Side chains at the interface of a minibinder and a DNA repair methyltransferase

Target, methylated-DNA--protein-cysteine methyltransferase from Nitrospirota: MKKKRLRNIDYFYEIFNSPVGILYLIFYGNKLTEIRFDKPSNMPLKSSSKNTLQRELREYFDNGLDIFSQELHFTTGTEFDRKVWLTLKEVPFGETRTYKWLAERIGNPNASRAVGQSLSRNPIPIVLPCHRIIESDGSIGGFSAGIAIKRRLLDMEYYIKLSKNRGKIFSGEEDG

Starting binder, a 74-residue minibinder: MLKVSEKTRKLAERIAKELSEKLGLKFEAGENDKYLYIEGRDSSGKVVVKFEFKKGMPDDWLEYLLEQVKKNMA

The predicted pose of the binder on its target:
């Protein structure tokens, strides 16, 4: 059995300096497999390049971005986990949803606790926006890289979205 | 004891002035015991835009958020 596609030489990481800290972007070929907040130890660093993910992360942090087009590859997670993670893409920039909403959205309305566990294992935060899932009472909930980073991501998205909506507020055409 | 640095306070004031010039509203920066804020009032004096920034965050993060408001309001 040949396993050429799983050789360590096909994995590498790039760095992205973000307002929430250094992001370590782990690639297998041209597909993103993981975003970490700590340096990986078993793969080479490649020079940051002008690629899709670098451009999309810059757009996200500078102006907001609803949809990342970067191709993903999951190396972990059950079928349930991966369904949870991919469904996160449905939560728009600057909005939040509850764990209960997500459980209902994946067709398993009594699974809010299991959904929370799947979110804690999200290999690709930010691109798969688990930070946009909060508790039903409005409290922030947990995040794999710590609550402080989750709050910063939510704050950034809130202020960017609120700022961009100024025209609608000034015109008086939108009802509250 | 929740304080905003003088640098950040001046940045908020500068941004309020710039927004006033660009948008035709009267923007002012201010603060209370919990928040640094920027608010814009229409010609009737009614607040129609308000941004509140909780005190206690690191200065570089607060400055980043203030710049995002300026950038995305324009």
């Amino acid at each position: 059995m040949k396993k050429k596609r799983l050789r360590n030489i096909d994995y590498f990481y790039e760095i992205f300096n973000s307002p929430v800290g250094i992001l370590y972007l782990i690639f297998y070929g041209n597909k993103l497999t993981e975003i970490r907040f700590d340096k990986p130890s078993n793969m080479p660093l490649k020079s940051s390049s002008k690629n899709t993910l670098q451009r999309e992360l810059r757009e996200y942090f500078d102006n907001g971005l609803d949809i990342f087009s970067q191709e993903l590859h999951f190396t972990t997670g059950t079928e349930f986990d991966r369904k949870v993670w991919l469904t996160l893409k449905e939560v728009p920039f600057g909005e939040t949803r509850t764990y209960k909403w997500l459980a209902e959205r994946i067709g398993n309305p009594n699974a809010s606790r299991a959904v929370g566990q799947s979110l804690s294992r999200n290999p690709i935060p930010i691109v798969l926006p688990c930070h946009r899932i909060i508790e039903s009472d409005g409290s922030i909930g947990g995040f794999s890289a710590g609550i402080a980073i989750k709050r910063r991501l939510l704050d950034m998205e809130y202020y960017i979205k609120l700022s961009k909506n100024r025209g609608k507020i000034f015109s008086g055409e939108e009802d509250g | 004891m929740l304080k905003v640095s003088e640098k950040t306070r001046k940045l908020a004031e500068r941004i309020a002035k710039e927004l006033s010039e660009k948008l035709g509203l009267k923007f002012e920066a201010g603060e209370n015991d919990k928040y640094l804020y920027i608010e814009g009032r229409d010609s009737s004096g009614k607040v129609v835009v308000k941004f509140e920034f909780k005190k206690g965050m690191p200065d570089d993060w607060l400055e980043y958020l203030l710049e995002q408001v300026k950038k995305n309001m324009a």

The site centred on a helical stretch of the target bearing Arg152, Met156, Tyr159, Ile160, Leu162, Ser163 and Lys164, followed by a loop containing Arg166. Nearby lay the target's Pro19 and Val20, in another loop, and its helical Phe61 and Asp62. The starting binder met this surface mainly with its third strand and second helix. All structures and all changes in binding described here were computed, and none was confirmed by measurement.

1. The first candidate carried Glu52Asp/Ala74Asp, and the predicted call was weaker binding than the starting design, then the running best. In the binder's third strand, Glu52 had made a backbone hydrogen bond to the target's Tyr159, while the terminal Ala74 had only grazed Arg166. The candidate could not be placed reliably on the target, so its contacts were unknown and neither aspartate could be singled out.

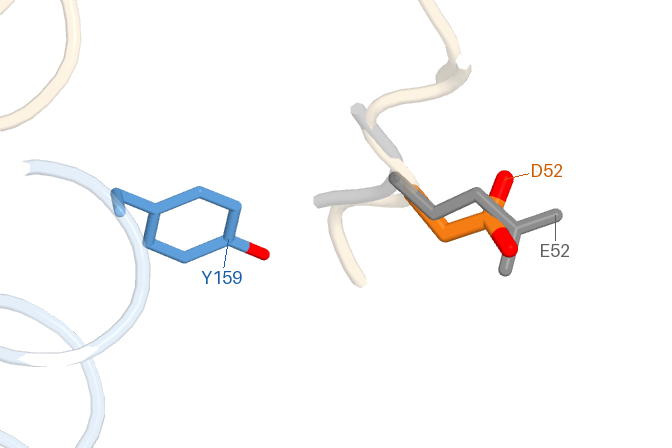
Glu52Asp beside the target's Tyr159, overlaid on the earlier pose, with the old side chain gray, the new one orange and target residues blue, as in all the close-ups. Dashes in these pictures mark polar contacts in a single prediction; the text counts only contacts that most of the models share.

2. The sequence containing Leu65Met/Met73Leu was predicted to bind more loosely. Both positions lay in the binder's second helix, where Leu65 had rested against the target's Asp155, Met156 and Tyr159. Met73 had contacted Ser163 and Arg166, with a backbone hydrogen bond to the latter. The exchange preserved hydrophobicity but left no trustworthy pose, suggesting that shape mattered at one or both positions.

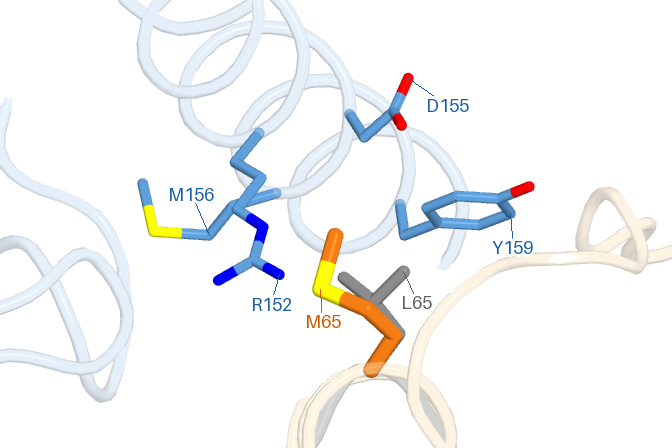
Leu65Met overlaid on the earlier pose, among the target's Arg152, Asp155, Met156 and Tyr159.

3. When Leu65Arg was introduced into the running best, predicted binding weakened. Arginine might in principle have paired with the target's Asp155, but no dependable pose emerged. A long, charged side chain probably suited the space beside Met156 and Tyr159 less well than the compact leucine had.

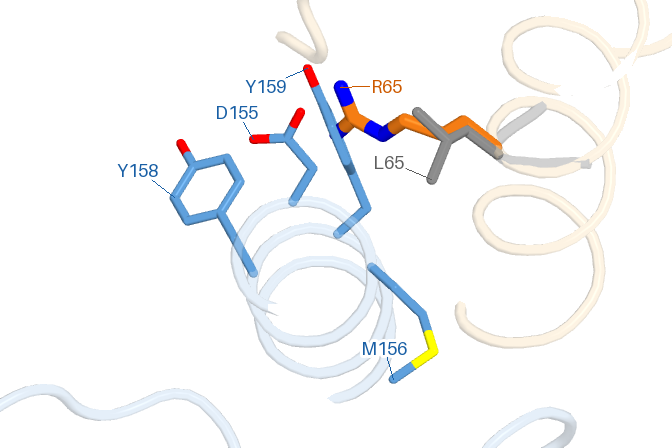
Leu65Arg overlaid on the earlier pose, with the target's Asp155, Met156, Tyr158 and Tyr159.

4. Modelled binding by the Phe51Ile variant far surpassed that of the running best. In the third strand, phenylalanine had lain against the target's Leu162 and Ser163, whereas isoleucine met Tyr159 and Leu162. The binder's Asn72 also gained contact with the target's Ile160. Isoleucine is smaller and favors strand conformations, which may have let the binder settle more snugly around Tyr159. This candidate became the running best.

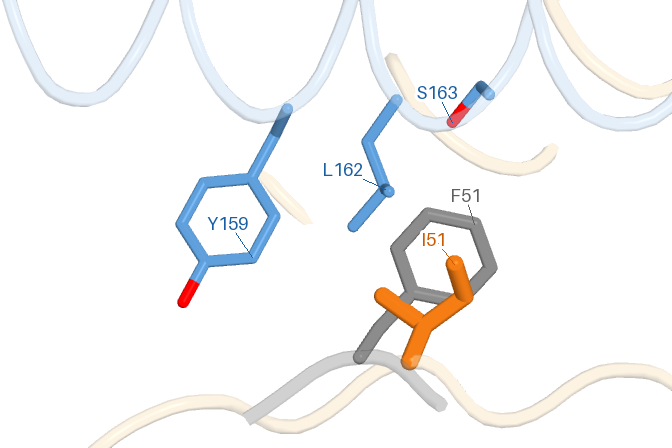
Phe51Ile with the target's Tyr159, Leu162 and Ser163.

5. Binding after Trp61Tyr/Tyr64Glu was predicted to be much weaker. In the second helix, the binder's Trp61 had covered the target's Pro19, Val20, Arg152 and Met156. Tyr64 had leaned on Pro19 and Met156 and hydrogen-bonded to the backbone of the target's Phe61. The candidate's placement was uncertain, but shrinking one ring and replacing the other with a charge plausibly stripped cover from a largely nonpolar patch.

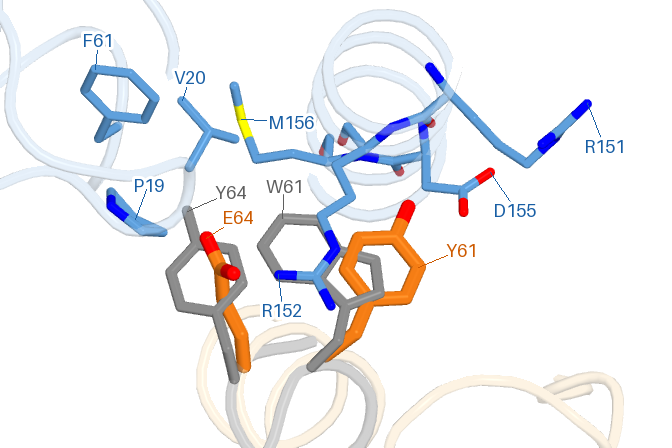
Trp61Tyr/Tyr64Glu overlaid on the earlier pose, near the target's Pro19, Val20, Phe61, Arg152 and Met156.

6. For Leu25Asp, the computed call was greatly weakened binding. The binder's Leu25 sat in a loop and had no consistent contact with the target, and the variant gave no reliable pose. Contacts therefore did not explain the loss. One possibility was that the leucine supported the binder's own fold.

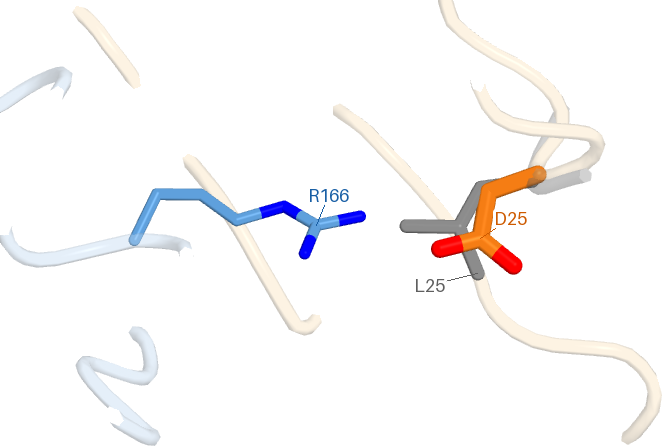
Leu25Asp overlaid on the earlier pose, with the target's Arg166.

7. The sequence containing Val49Leu was expected to bind less tightly. Valine, in the third strand, had pressed against the target's Arg166, while leucine merely brushed Phe170 farther along the target chain. The extra carbon apparently traded a useful contact for a marginal one.

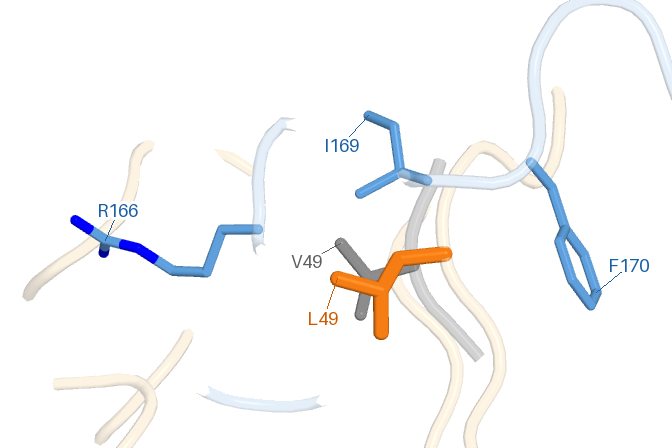
Val49Leu with the target's Arg166, Ile169 and Phe170.

8. Introducing Leu23Phe/Tyr64Phe weakened predicted binding. In the first helix, Leu23 had scarcely reached the target's Arg166. Phe23 instead lay against Phe170 and Ser171, and the binder's Val48 also picked up Phe170. Phe64 kept the contacts with Pro19 and Met156 but, lacking a hydroxyl, lost the hydrogen bond to the backbone of the target's Phe61. That loss may have outweighed the new packing, although neither substitution was tried alone.

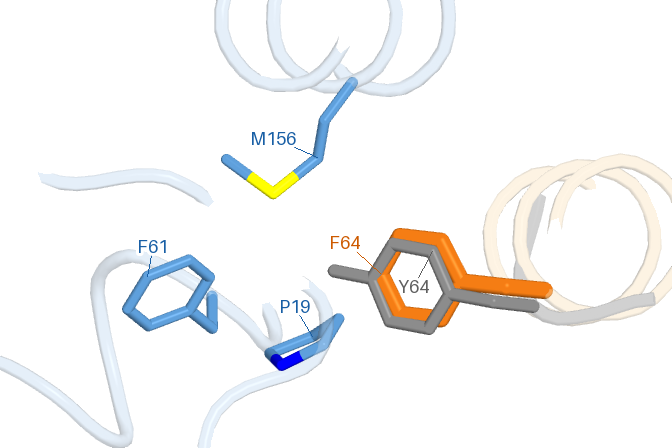
Tyr64Phe with the target's Pro19, Phe61 and Met156.

9. Computed binding by the Leu65Phe variant fell far behind that of the running best. Leucine had by now been sitting against the target's Asp155 and Tyr159, and with phenylalanine the complex could not be modelled with confidence. Taken with the methionine and arginine candidates, this suggested a snug space that tolerated longer or bulkier side chains poorly.

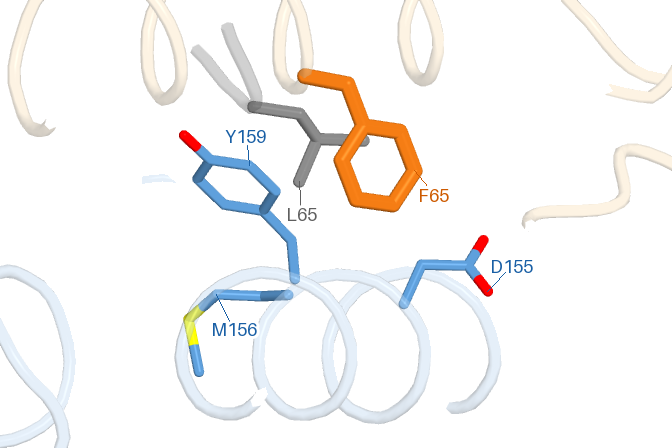
Leu65Phe with the target's Asp155, Met156 and Tyr159.

10. After Leu25Ala/Pro58Ile, predicted binding was far weaker. Both were binder loop positions: Leu25 had no lasting target contact, and Pro58 only skimmed the target's Arg152. No credible pose was found, and so little prior contact could not account for the result. A second loss on replacing Leu25 fitted a structural role for it, though Pro58Ile may have contributed.

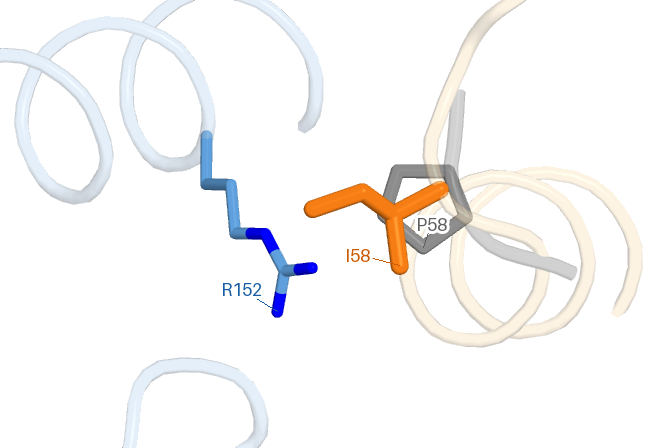
Pro58Ile overlaid on the earlier pose, beside the target's Arg152.

11. Val69Leu drew a prediction of sharply weakened binding. Valine, in the second helix, had nestled against the target's Tyr159, but leucine gave up that contact and only grazed Ser163. The binder's Val49 also lost its contact with Arg166. The larger side chain probably did not fit beside the tyrosine and disturbed the interface beyond its own position.

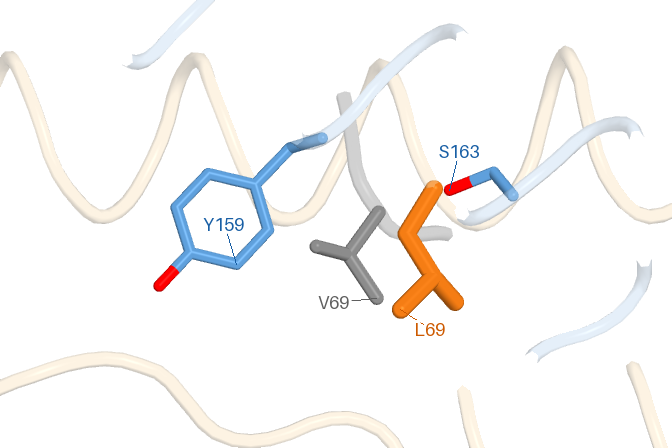
Val69Leu with the target's Tyr159 and Ser163.

12. The sequence containing Glu52Asp/Phe53Ala was modelled as binding much more loosely. Both strand residues had engaged the target's Tyr159, Glu52 through a backbone hydrogen bond and Phe53 through packing. The new pose was too uncertain to interpret. Removing the ring could have left a cavity, but Glu52Asp had now appeared in two losing pairs and might have shared responsibility.

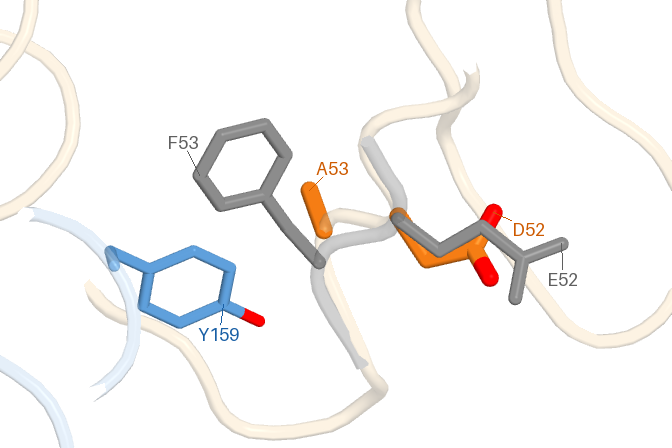
Glu52Asp/Phe53Ala overlaid on the earlier pose, with the target's Tyr159.

13. With Pro58Asp/Tyr64Met in the running best, binding was predicted to weaken. Asp58 turned a glancing contact with the target's Arg152 into a salt bridge. Met64 retained Pro19 but lost Met156 and the hydrogen bond to the backbone of the target's Phe61, which the binder's Gln68 now bonded instead. The new polar contacts apparently did not make up for the missing tyrosine.

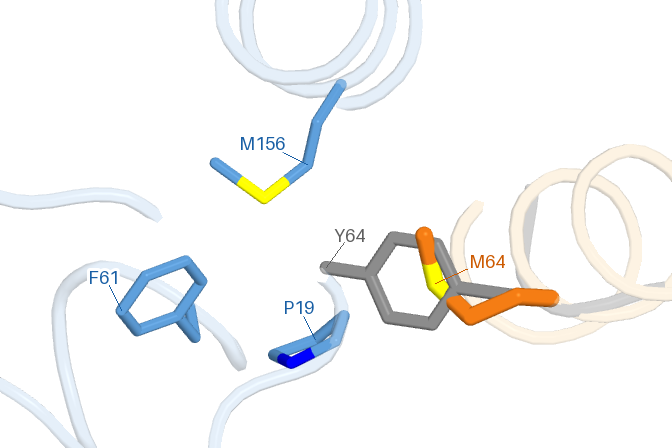
Tyr64Met with the target's Pro19, Phe61 and Met156.

14. Predicted binding by the Pro58Glu/Gln68Ile variant greatly exceeded that of the running best. Glu58 also formed a salt bridge with the target's Arg152, this time with the binder's Tyr64 intact. In the second helix, Gln68 had contacted Ile160, whereas Ile68 spanned both Met156 and Ile160, and the binder's Lys71 gained packing against the target's Asp62. Charge pairing and added nonpolar cover were both plausible contributors, and their shares could not be separated. Both substitutions were carried forward.

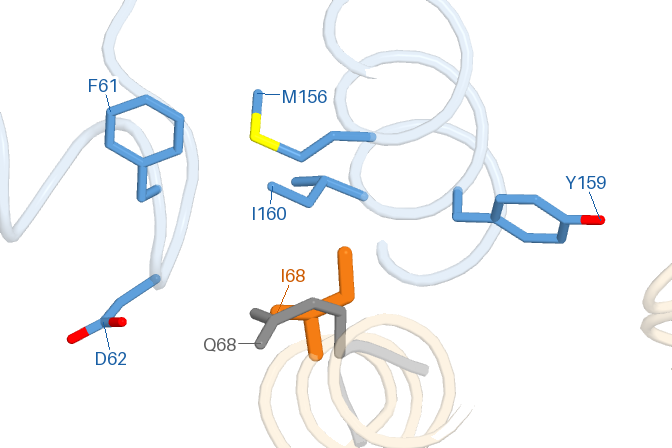
Gln68Ile with the target's Phe61, Asp62, Met156, Tyr159 and Ile160.

15. Binding after Thr8Met/Val49Ser was computed to be stronger. Position 8, in the first helix, made no stable target contact with either side chain. Ser49 replaced valine's packing against the target's Arg166 with a hydrogen bond to that residue's backbone, and the binder's Lys50 gained a backbone-to-backbone hydrogen bond with Gly167. A small polar residue may have let the target's loop draw alongside the strand, as leucine apparently had not, though an indirect effect of Met8 remained possible. This pair joined the running best.

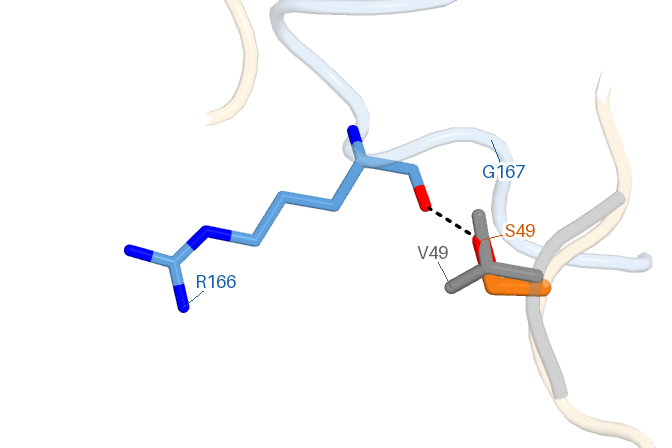
Val49Ser with the target's Arg166 and Gly167.

16. For Trp61Lys, the prediction was much weaker binding. The binder's tryptophan had been covering the target's Pro19, Val20 and Arg152. Lysine kept Arg152 and made a salt bridge with Asp155, and the binder's Asp60 paired with Arg152, but the contacts with Pro19 and Val20 disappeared. The binder's Ile68 also shifted from Met156 to Tyr159, while Val69 lost Tyr159. Exposed salt bridges seemed a poor substitute for a broad aromatic surface.

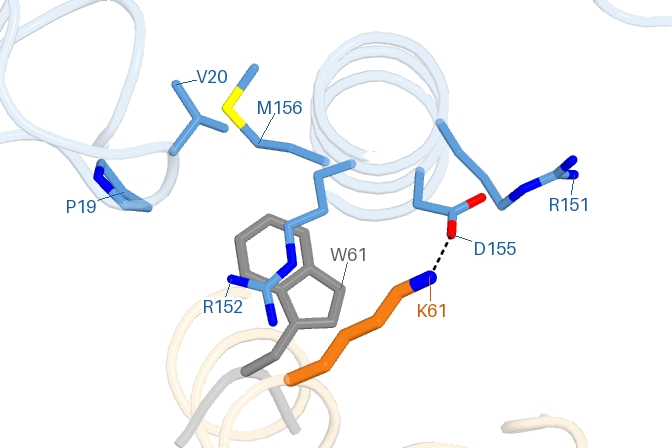
Trp61Lys with the target's Pro19, Val20, Arg152, Asp155 and Met156.

17. The sequence containing Val48Trp/Trp61Tyr was predicted to bind far more loosely. In the third strand, Val48 had shared a backbone hydrogen bond with the target's Ile169. Trp48 lay against Arg166 instead, and the bonds from the binder's Ser49 and Lys50 to that loop vanished too. Tyr61 touched Arg152 and hydrogen-bonded to its backbone but did not reach Pro19 or Val20. The binder's Tyr64 and Leu65 gained contacts with the target's Phe61 and Met156, respectively, yet either the lost strand pairing or the uncovered patch could have outweighed these.

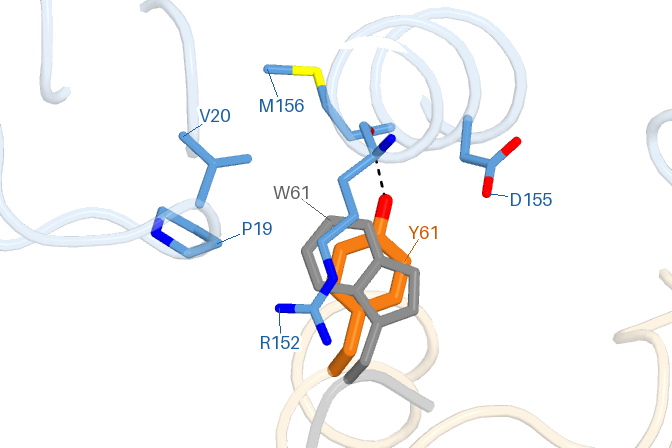
Trp61Tyr with the target's Pro19, Val20, Arg152, Asp155 and Met156.

The best design overall was candidate 15, which carried Thr8Met/Val49Ser/Phe51Ile/Pro58Glu/Gln68Ile. It was predicted to bind far better than the starting design, and its interface was modelled with confidence.

Final binder: MLKVSEKMRKLAERIAKELSEKLGLKFEAGENDKYLYIEGRDSSGKVVSKIEFKKGMEDDWLEYLLEIVKKNMA

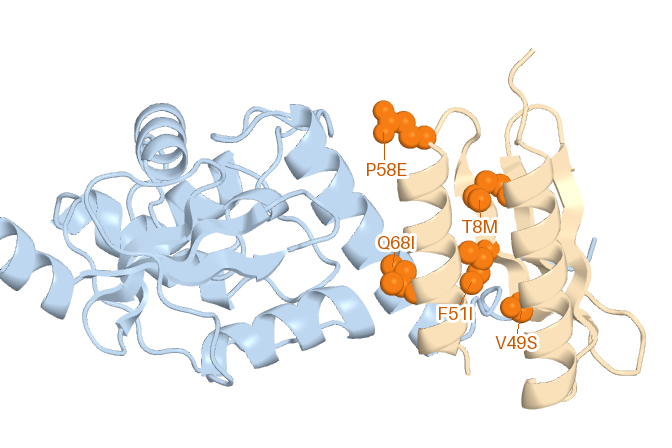
The whole final complex, with the target pale blue, the binder pale orange and the side chains that differ from the start as orange spheres.

The predictions favored a closely fitted nonpolar cluster around the target's Tyr159, formed by the binder's Ile51, Phe53, Leu65 and Val69, with a backbone hydrogen bond from Glu52. They also favored large aromatics over the target's Pro19: Trp61, which extended to Val20, and Tyr64, which reached Met156 and hydrogen-bonded to the backbone of the target's Phe61.

Other favored features arrived in paired substitutions and were less certain individually. These were an acidic residue at binder position 58 facing Arg152, a branched hydrophobe at 68 over Met156 and Ile160, and a small hydrogen-bonding residue at 49, where binder residues 48 to 50 ran alongside the target's Arg166, Gly167 and Ile169. The binder's Lys71, Asn72 and Met73 completed the interface against Asp62, Lys164, Ser163 and Arg166.

The predictions argued against larger side chains at binder positions 49, 65 and 69, against trading nonpolar packing for charge at 61 or 65, and against replacing Leu25, despite its lack of steady target contact. With less certainty, they also disfavored losing Tyr64 or Phe53, shortening Glu52 and adding bulk at position 48.